User: The target is a polymerase beta nucleotidyltransferase domain-containing protein from Pseudomonadota: MHAALETLTLSPEQLEIIRQILHRHVPQYAVWAFGSRTKGTAKPYSDLDLAVITTREPLPLSVHADLTDAFSESDLPWKVDLADWQLLSEAFRTEIAKHYVVLQKADKTNRLPENPRPPKH

The starting design is a 90-residue minibinder: MLSFDELLDRIEAAIAEGDASPAEIVERYLDELRPFFGSEDASRRFPQRVSYATKRWVRRQGITDDLELYFVYEPARDEALDLWVEALRQ

Co-folded model of the target and the binder:
Amino acid sequence: MHAALETLTLSPEQLEIIRQILHRHVPQYAVWAFGSRTKGTAKPYSDLDLAVITTREPLPLSVHADLTDAFSESDLPWKVDLADWQLLSEAFRTEIAKHYVVLQKADKTNRLPENPRPPKH
Amino acid sequence: MLSFDELLDRIEAAIAEGDASPAEIVERYLDELRPFFGSEDASRRFPQRVSYATKRWVRRQGITDDLELYFVYEPARDEALDLWVEALRQ
Repeated sequence: MHAALETLTLSPEQLEIIRQILHRHVPQYAVWAFGSRTKGTAKPYSDLDLAVITTREPLPLSVHADLTDAFSESDLPWKVDLADWQLLSEAFRTEIAKHYVVLQKADKTNRLPENPRPPKH
Repeated sequence: MLSFDELLDRIEAAIAEGDASPAEIVERYLDELRPFFGSEDASRRFPQRVSYATKRWVRRQGITDDLELYFVYEPARDEALDLWVEALRQ
């Protein structure tokens, strides 16, 4: 279920850091937040759980590594946990889809598959 | 007296050894961590560093299912970091 952005337990400053990192590294992909920060159960130290919505292939290893490094080097005081949608089990995808917030919409110029179409490969 | 960087390195190394849970390790170091409880740098770095170490520790427990790892990780992290947060309130 798609939840409103304001349900995230993040400061406006933290949200801006996250959006700038995501836009710099994976501007073509939709990115969903899930987990406790979307459900009102977050603790001060809770991770921010993100899913990059890959559709045909997982992220290149270098892109994943650079994105991870960018978050770990940021001023964010908690872990940002990155999931690659293509690498997740169906059970995990189903769990994420129960409750998420859209942080970044897919860039239409990159010709991502239409939701909910399955990957062709 | 150990610096905050030295304490973090010791905590991470002890967690990586795998003989004790992250919570048990953090509890052992709480008294040595106390001088840093008011530090902005420590408040930013400790939760993040222990979370990464806990994730690695959980992965070493032999669980292969990604959803199960996710649900096992959160309680292990919470148990460890709740000790830190409760100590800050004192």

Where do they meet?

Advisor: The binder's third helix lies against target Tyr45, the loop carrying Pro77, Trp78 and Lys79, and strand residue Asp81. Its fourth helix runs from target Phe92 and Phe34 past Asp47 to Tyr45 and Lys43. All structures and outcomes here are computed predictions, unchecked by experiment. Each variant is compared with the parent, the best design up to that point.

User: Would you expect p.Pro47Val to help this binder engage the target?

Advisor: Yes, it is predicted to help. Binder Pro47 touches only target Tyr45, whereas valine reaches Trp78 too, and binder Arg44 gains contact with target Leu76. A compact, branched hydrocarbon probably fits well between these aromatic rings. This variant becomes the parent.

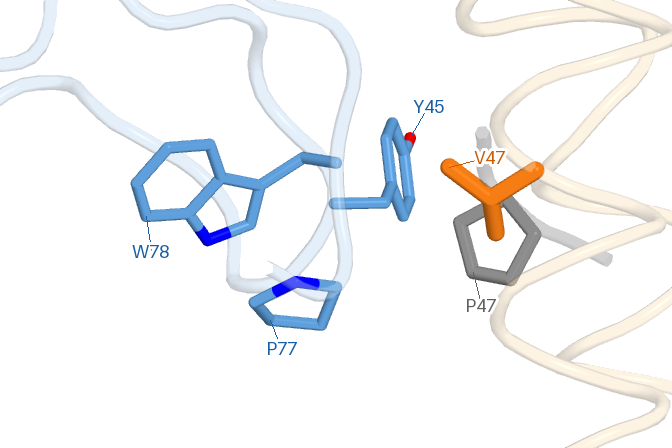
The p.Pro47Val edit beside target Tyr45, Pro77 and Trp78, with the old side chain gray, the new one orange and target residues blue. Only one of the repeated predictions is pictured each time, with dashes for its possible hydrogen bonds; a bond that most other predictions lack is treated as absent in the text.

User: How does p.Tyr73Lys with p.Asp78Glu compare with the parent in affinity?

Advisor: It is predicted to fall far short. In the parent, binder Tyr73 hydrogen-bonds to target Asp47, while binder Asp78 rests on target Tyr45 and forms a salt bridge with Lys43. The variant has no reliable placement on the target. Losing the ring or lengthening the acid could be responsible.

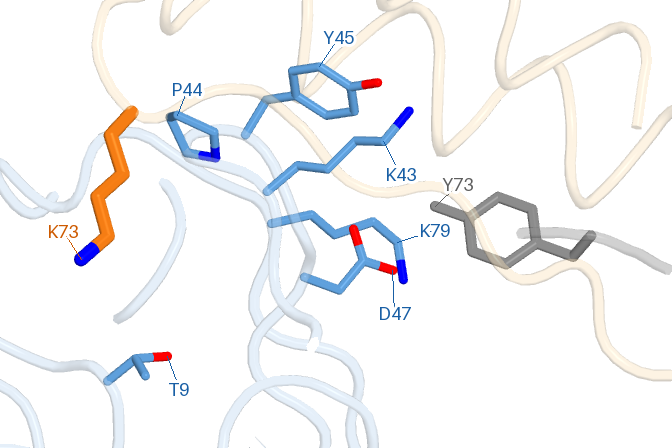
The p.Tyr73Lys edit, overlaid on the parent's pose, near target Tyr45, Asp47 and Lys79.

User: Does p.Asp66Tyr with p.Asp78Met weaken or strengthen binding?

Advisor: It greatly weakens predicted binding, leaving no dependable pose. Binder Asp66 normally hydrogen-bonds to both the backbone and side chain of target Ser89 and touches Phe92. Both edits replace a short acid with something larger and uncharged, so their effects cannot be separated.

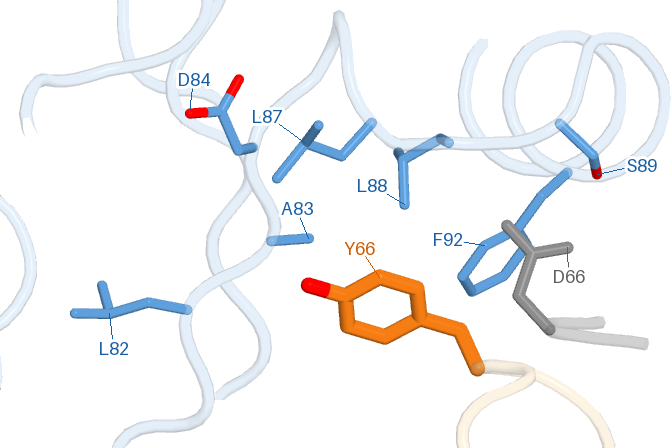
The p.Asp66Tyr edit near target Leu88, Ser89 and Phe92.

User: What does p.Gln48Leu do to affinity?

Advisor: It lowers predicted affinity sharply, and the binder finds no convincing position. Binder Gln48 lies against target Trp78 and hydrogen-bonds to the backbone of Leu76. Leucine cannot make that bond, which suggests this spot needs more than hydrophobic contact.

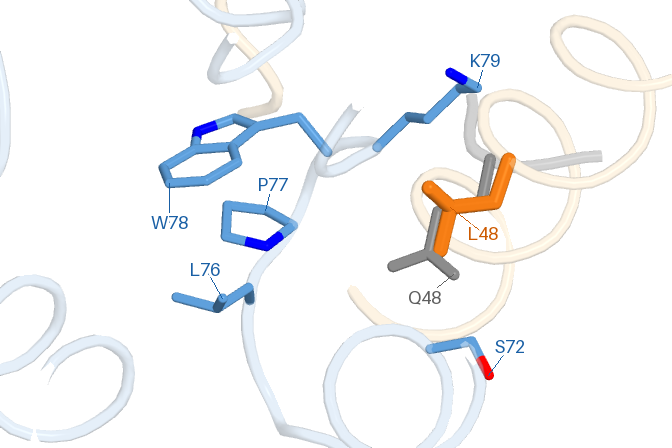
The p.Gln48Leu edit, overlaid on the parent's pose, near target Leu76, Pro77 and Trp78.

User: Is p.Arg44Lys with p.Leu67Ala a gain-of-affinity combination?

Advisor: No, it reduces predicted affinity. At binder position 44, lysine keeps target Pro77 but trades contact with Leu76 for a hydrogen bond to the Ser74 backbone. Binder Leu67 covers target Ala91, Phe92 and Glu95, while alanine reaches only Phe92. That lost packing is a plausible cost, though either edit may contribute.

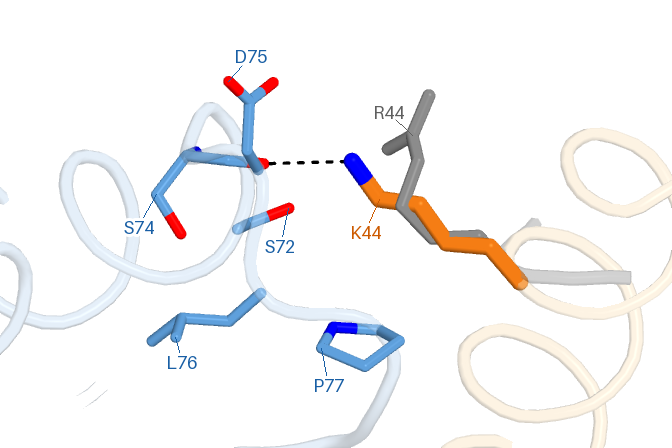
The p.Arg44Lys edit beside target Ser74, Leu76 and Pro77.

User: How does p.Val47Met with p.Asp78Tyr look for binding?

Advisor: Very poor: predicted binding deteriorates badly, with no trustworthy pose. Binder Val47 and Asp78 both sit against target Tyr45 in the parent. Enlarging both may crowd that ring, and tyrosine also gives up the charge pairing with target Lys43.

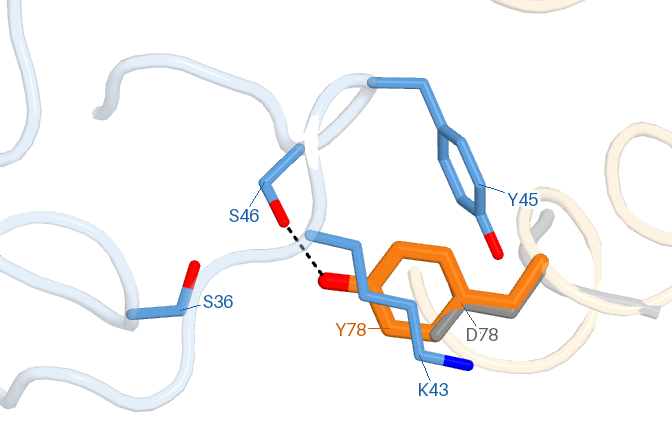
The p.Asp78Tyr edit near target Lys43, Tyr45 and Ser46.

User: Would you expect p.Lys55Arg to help engagement?

Advisor: No, it should hinder it, according to the prediction. Arginine keeps lysine's salt bridge to target Asp81 and its proximity to the like-charged Lys79. Binder Tyr70 even gains a hydrogen bond to target Asp49, so the contacts do not explain the decline.

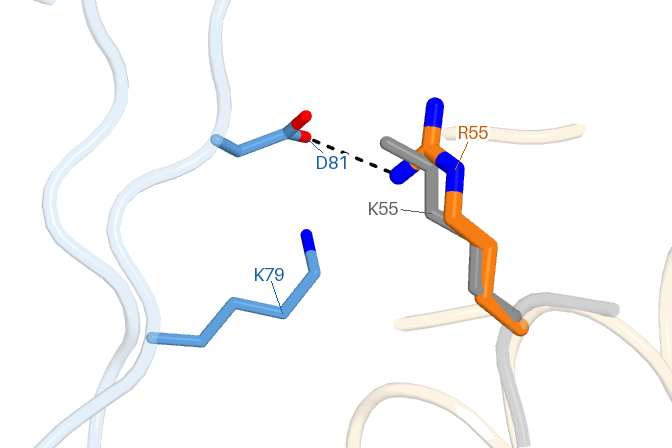
The p.Lys55Arg edit beside target Lys79 and Asp81.

User: How does p.Val47Arg compare with the parent?

Advisor: Its predicted affinity is far lower. Arginine keeps target Tyr45 and hydrogen-bonds to the Pro77 backbone, but loses Trp78. Binder Arg44, Gln48 and Asp78 also lose their packing against target Leu76, Trp78 and Lys43, respectively. A long, charged side chain seems to unsettle the surrounding fit.

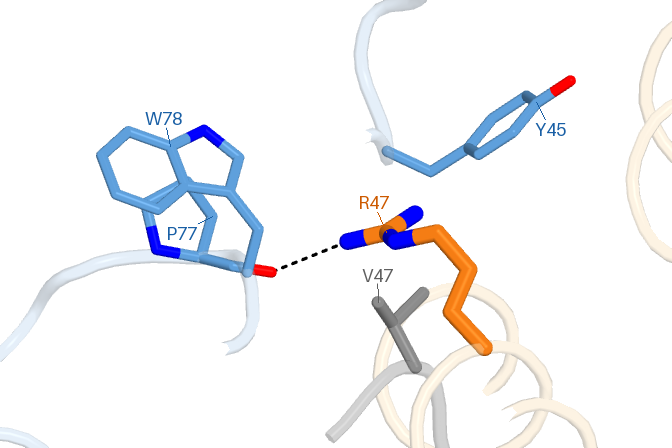
The p.Val47Arg edit beside target Tyr45, Pro77 and Trp78.

User: Does p.Lys55Arg with p.Asp78Asn weaken or strengthen binding?

Advisor: It weakens predicted binding. Binder Arg55 again pairs with target Asp81. Binder Asn78 stays on target Tyr45, hydrogen-bonding through its own backbone, but loses Lys43. Binder Ser51 and Asp66 also lose packing against target Lys79 and Ser89. Since p.Lys55Arg is unfavorable alone, asparagine's share is unclear.

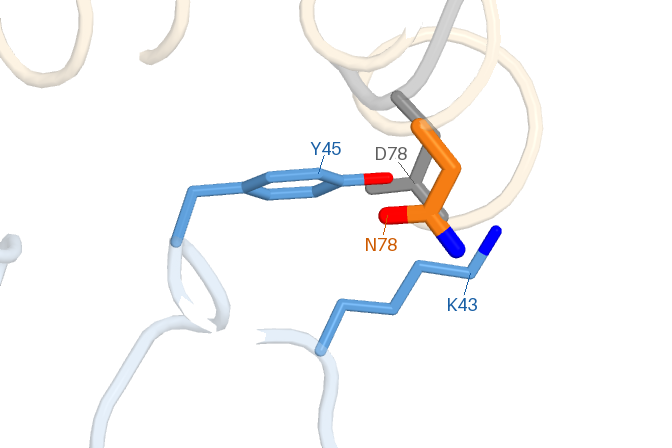
The p.Asp78Asn edit beside target Lys43 and Tyr45.

User: What does p.Tyr52Arg with p.Asp82Glu do to affinity?

Advisor: It raises predicted affinity, and both edits pass into the parent. Binder Arg52 only grazes target Lys79, which tyrosine lay against. Binder Glu82 keeps the hydrogen bond to target Tyr45, but both it and binder Asp78 lose their salt bridges to target Lys43. The contacts explain neither the gain nor which edit supplies it, but those bridges appear dispensable.

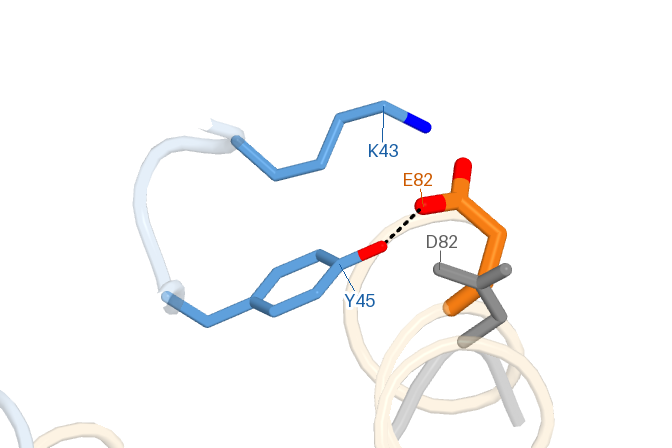
The p.Asp82Glu edit beside target Lys43 and Tyr45.

User: Is p.Ser51Glu with p.Arg52Lys a gain-of-affinity combination?

Advisor: No, predicted affinity drops steeply and the pose becomes uncertain. In the parent, binder Ser51 nestles against target Lys79, which binder Arg52 only brushes. Adding bulk and negative charge at position 51 is the more drastic change, but this pair cannot establish the cause.

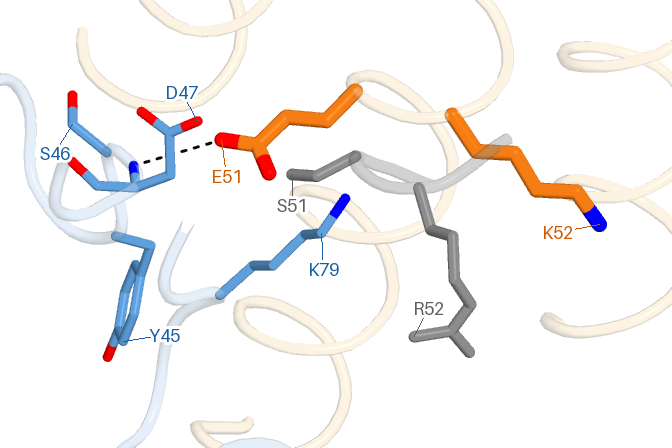
The p.Ser51Glu and p.Arg52Lys edits near target Tyr45, Asp47 and Lys79.

User: How does p.Arg44Lys with p.Glu82Met look for binding?

Advisor: Unremarkable, with predicted binding about unchanged, so the parent stays. Binder Lys44 swaps packing along target Asp75, Leu76 and Pro77 for a hydrogen bond to the Ser74 backbone. Binder Met82 touches target Pro44 instead of bonding to Tyr45. Binder Val47 and Gln48 lose target Trp78, and the latter's bond to Leu76 goes too, while binder Arg77 and Asp78 gain contact with target Ser46. Gains and losses may cancel.

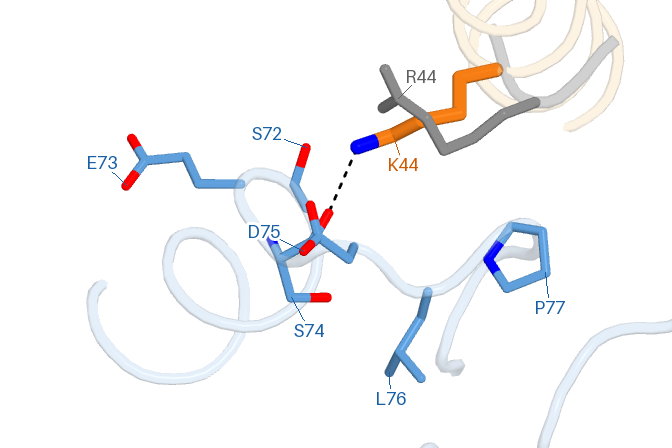
The p.Arg44Lys edit near target Ser74, Asp75, Leu76 and Pro77.

User: Would you expect p.Glu17Ala to help engagement?

Advisor: No, predicted engagement seems unaffected. This position is in the binder's first helix, where neither glutamate nor alanine has lasting contact with the target. The parent is kept.

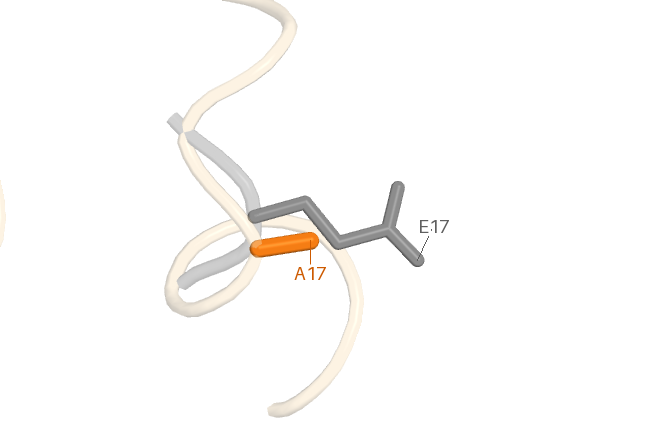
The p.Glu17Ala edit, with no target residue close enough to draw.

User: How does p.Gln48Gly with p.Glu82Asn compare with the parent?

Advisor: It falls well below it in predicted affinity. Binder Gly48 loses target Trp78 and the bond to the Leu76 backbone, while binder Asn82 loses the bond to target Tyr45. Neither keeps a stable contact. This echoes p.Gln48Leu, although both edits may matter here.

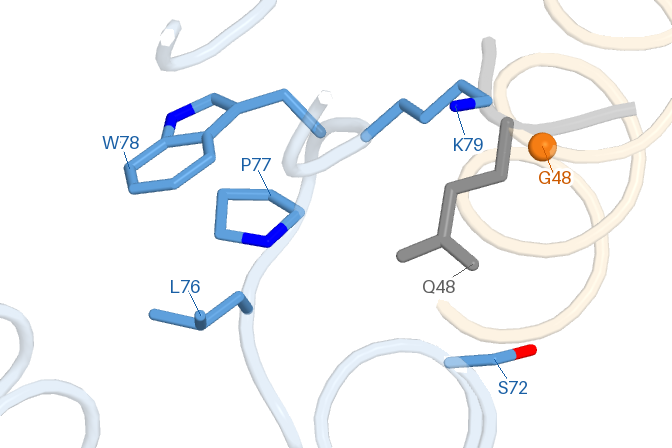
The p.Gln48Gly edit near target Leu76, Pro77 and Trp78.

User: Does p.Glu17Ala with p.Pro75Arg weaken or strengthen binding?

Advisor: It strengthens predicted binding, and both edits are carried forward. Neither position steadily touches the target, before or after. However, binder Tyr70 now rests against and hydrogen-bonds to target Asp49, and binder Glu74 is no longer close to that like charge. As p.Glu17Ala alone is neutral, p.Pro75Arg is the likelier cause. Proline disrupts helical hydrogen bonding, so replacing it may let the fourth helix sit better.

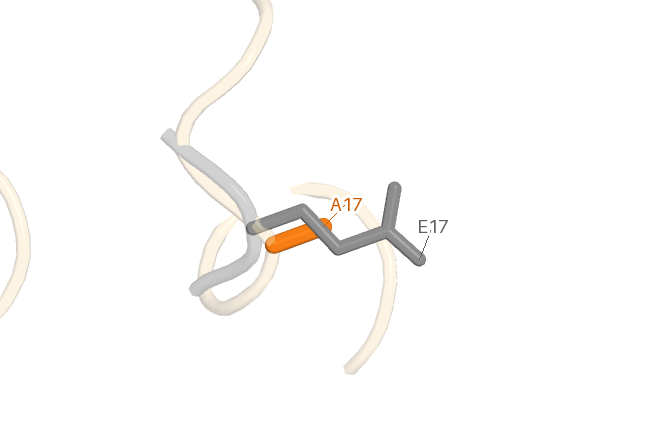
The p.Glu17Ala edit, which has no target residue within drawing range.

User: What does p.Ser51Glu do to affinity on its own?

Advisor: It lowers predicted affinity severely. Where serine touches target Lys79, glutamate ends up near target Asp47, another negative charge. Binder Arg44, Val47 and Gln48 lose their holds on target Pro77, Trp78 and the Leu76 backbone, respectively. Repulsion and bulk probably displace the third helix, which could also account for the earlier variant carrying this edit.

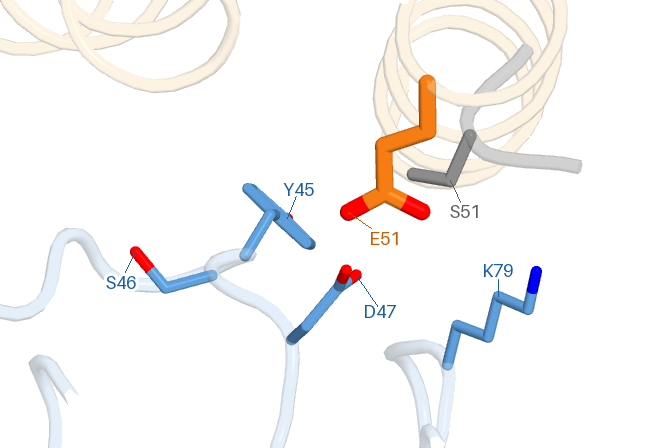
The p.Ser51Glu edit near target Tyr45, Asp47 and Lys79.

User: Is p.Val47Lys with p.Ser51Thr a gain-of-affinity combination?

Advisor: No, it greatly reduces predicted affinity. Binder Lys47 keeps target Tyr45 but loses Trp78, as arginine does there. Binder Thr51 only skims target Asp47 and Lys79, and binder Gln48 loses target Leu76 and Trp78. Both positions may favor small side chains, though these edits are not tested separately.

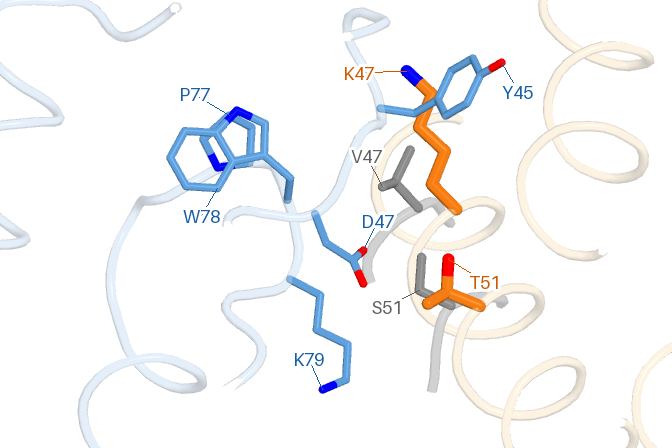
The p.Val47Lys and p.Ser51Thr edits near target Tyr45, Asp47, Trp78 and Lys79.

User: How does p.Arg44Phe with p.Asp78Leu look for binding?

Advisor: Poor, with a large predicted decline. Binder Phe44 keeps target Pro77 but loses Leu76, and binder Leu78 still lies on target Tyr45. Elsewhere, binder Val47 loses target Trp78 and binder Asp66 loses packing against target Ser89. These more hydrophobic side chains bring no new contacts, and either may disturb the fit.

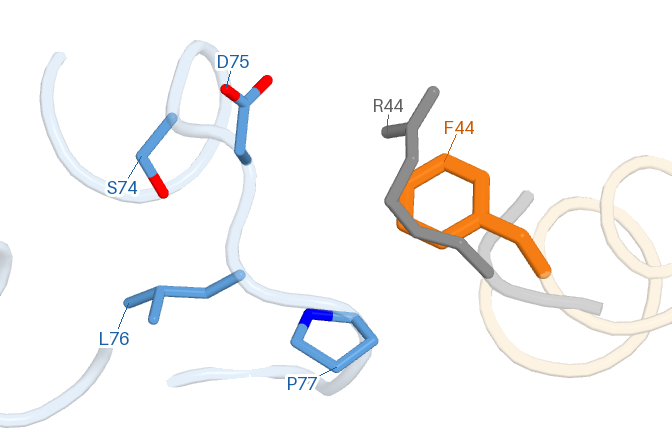
The p.Arg44Phe edit near target Asp75, Leu76 and Pro77.

User: Which design is best overall?

Advisor: The one carrying p.Glu17Ala, p.Pro47Val, p.Tyr52Arg, p.Pro75Arg and p.Asp82Glu. It is predicted to bind far better than the start, with a confidently modelled interface.

Its sequence is: MLSFDELLDRIEAAIAAGDASPAEIVERYLDELRPFFGSEDASRRFVQRVSRATKRWVRRQGITDDLELYFVYERARDEALELWVEALRQ

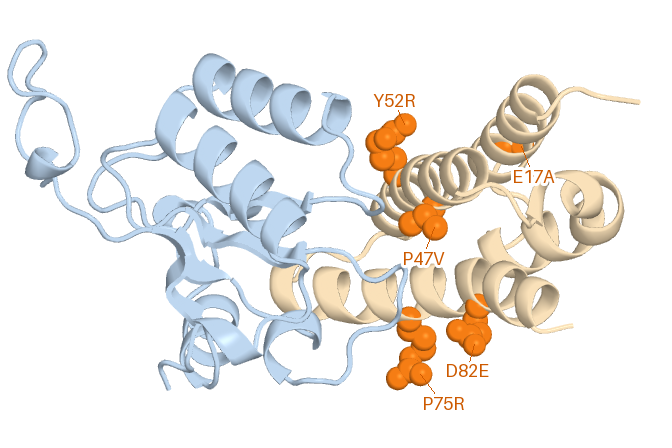
The whole final complex, with the target pale blue, the binder pale orange and side chains that differ from the start as orange spheres.

User: What does this target want from a binder?

Advisor: On the third helix, the predictions favor a compact hydrophobic residue, Val47, against target Tyr45 and Trp78. They favor a polar Gln48 reaching the target's Leu76 backbone, a small Ser51 beside target Lys79, and lysine over arginine at position 55, facing target Asp81. Binder Arg44 lines the target's Leu76 and Pro77.

On the fourth helix, the favored design uses Asp66 to hydrogen-bond to target Ser89, Leu67 and Tyr70 to cover target Phe92, and Tyr73 and Arg77 to engage target Asp47. Binder Asp78, Leu81, Glu82 and Val85 surround target Tyr45. These positions are edited only in pairs or not at all, so their individual needs are less certain. Arginine appears preferable to proline at binder position 75, despite making no direct contact.

The predictions argue against long, charged side chains at binder position 47, glutamate at 51, and leucine or glycine at 48. Every variant replacing binder Asp78 also fares worse, though always alongside another edit. Overall, they favor a close fit around target Tyr45 and the Leu76 to Lys79 loop over added bulk.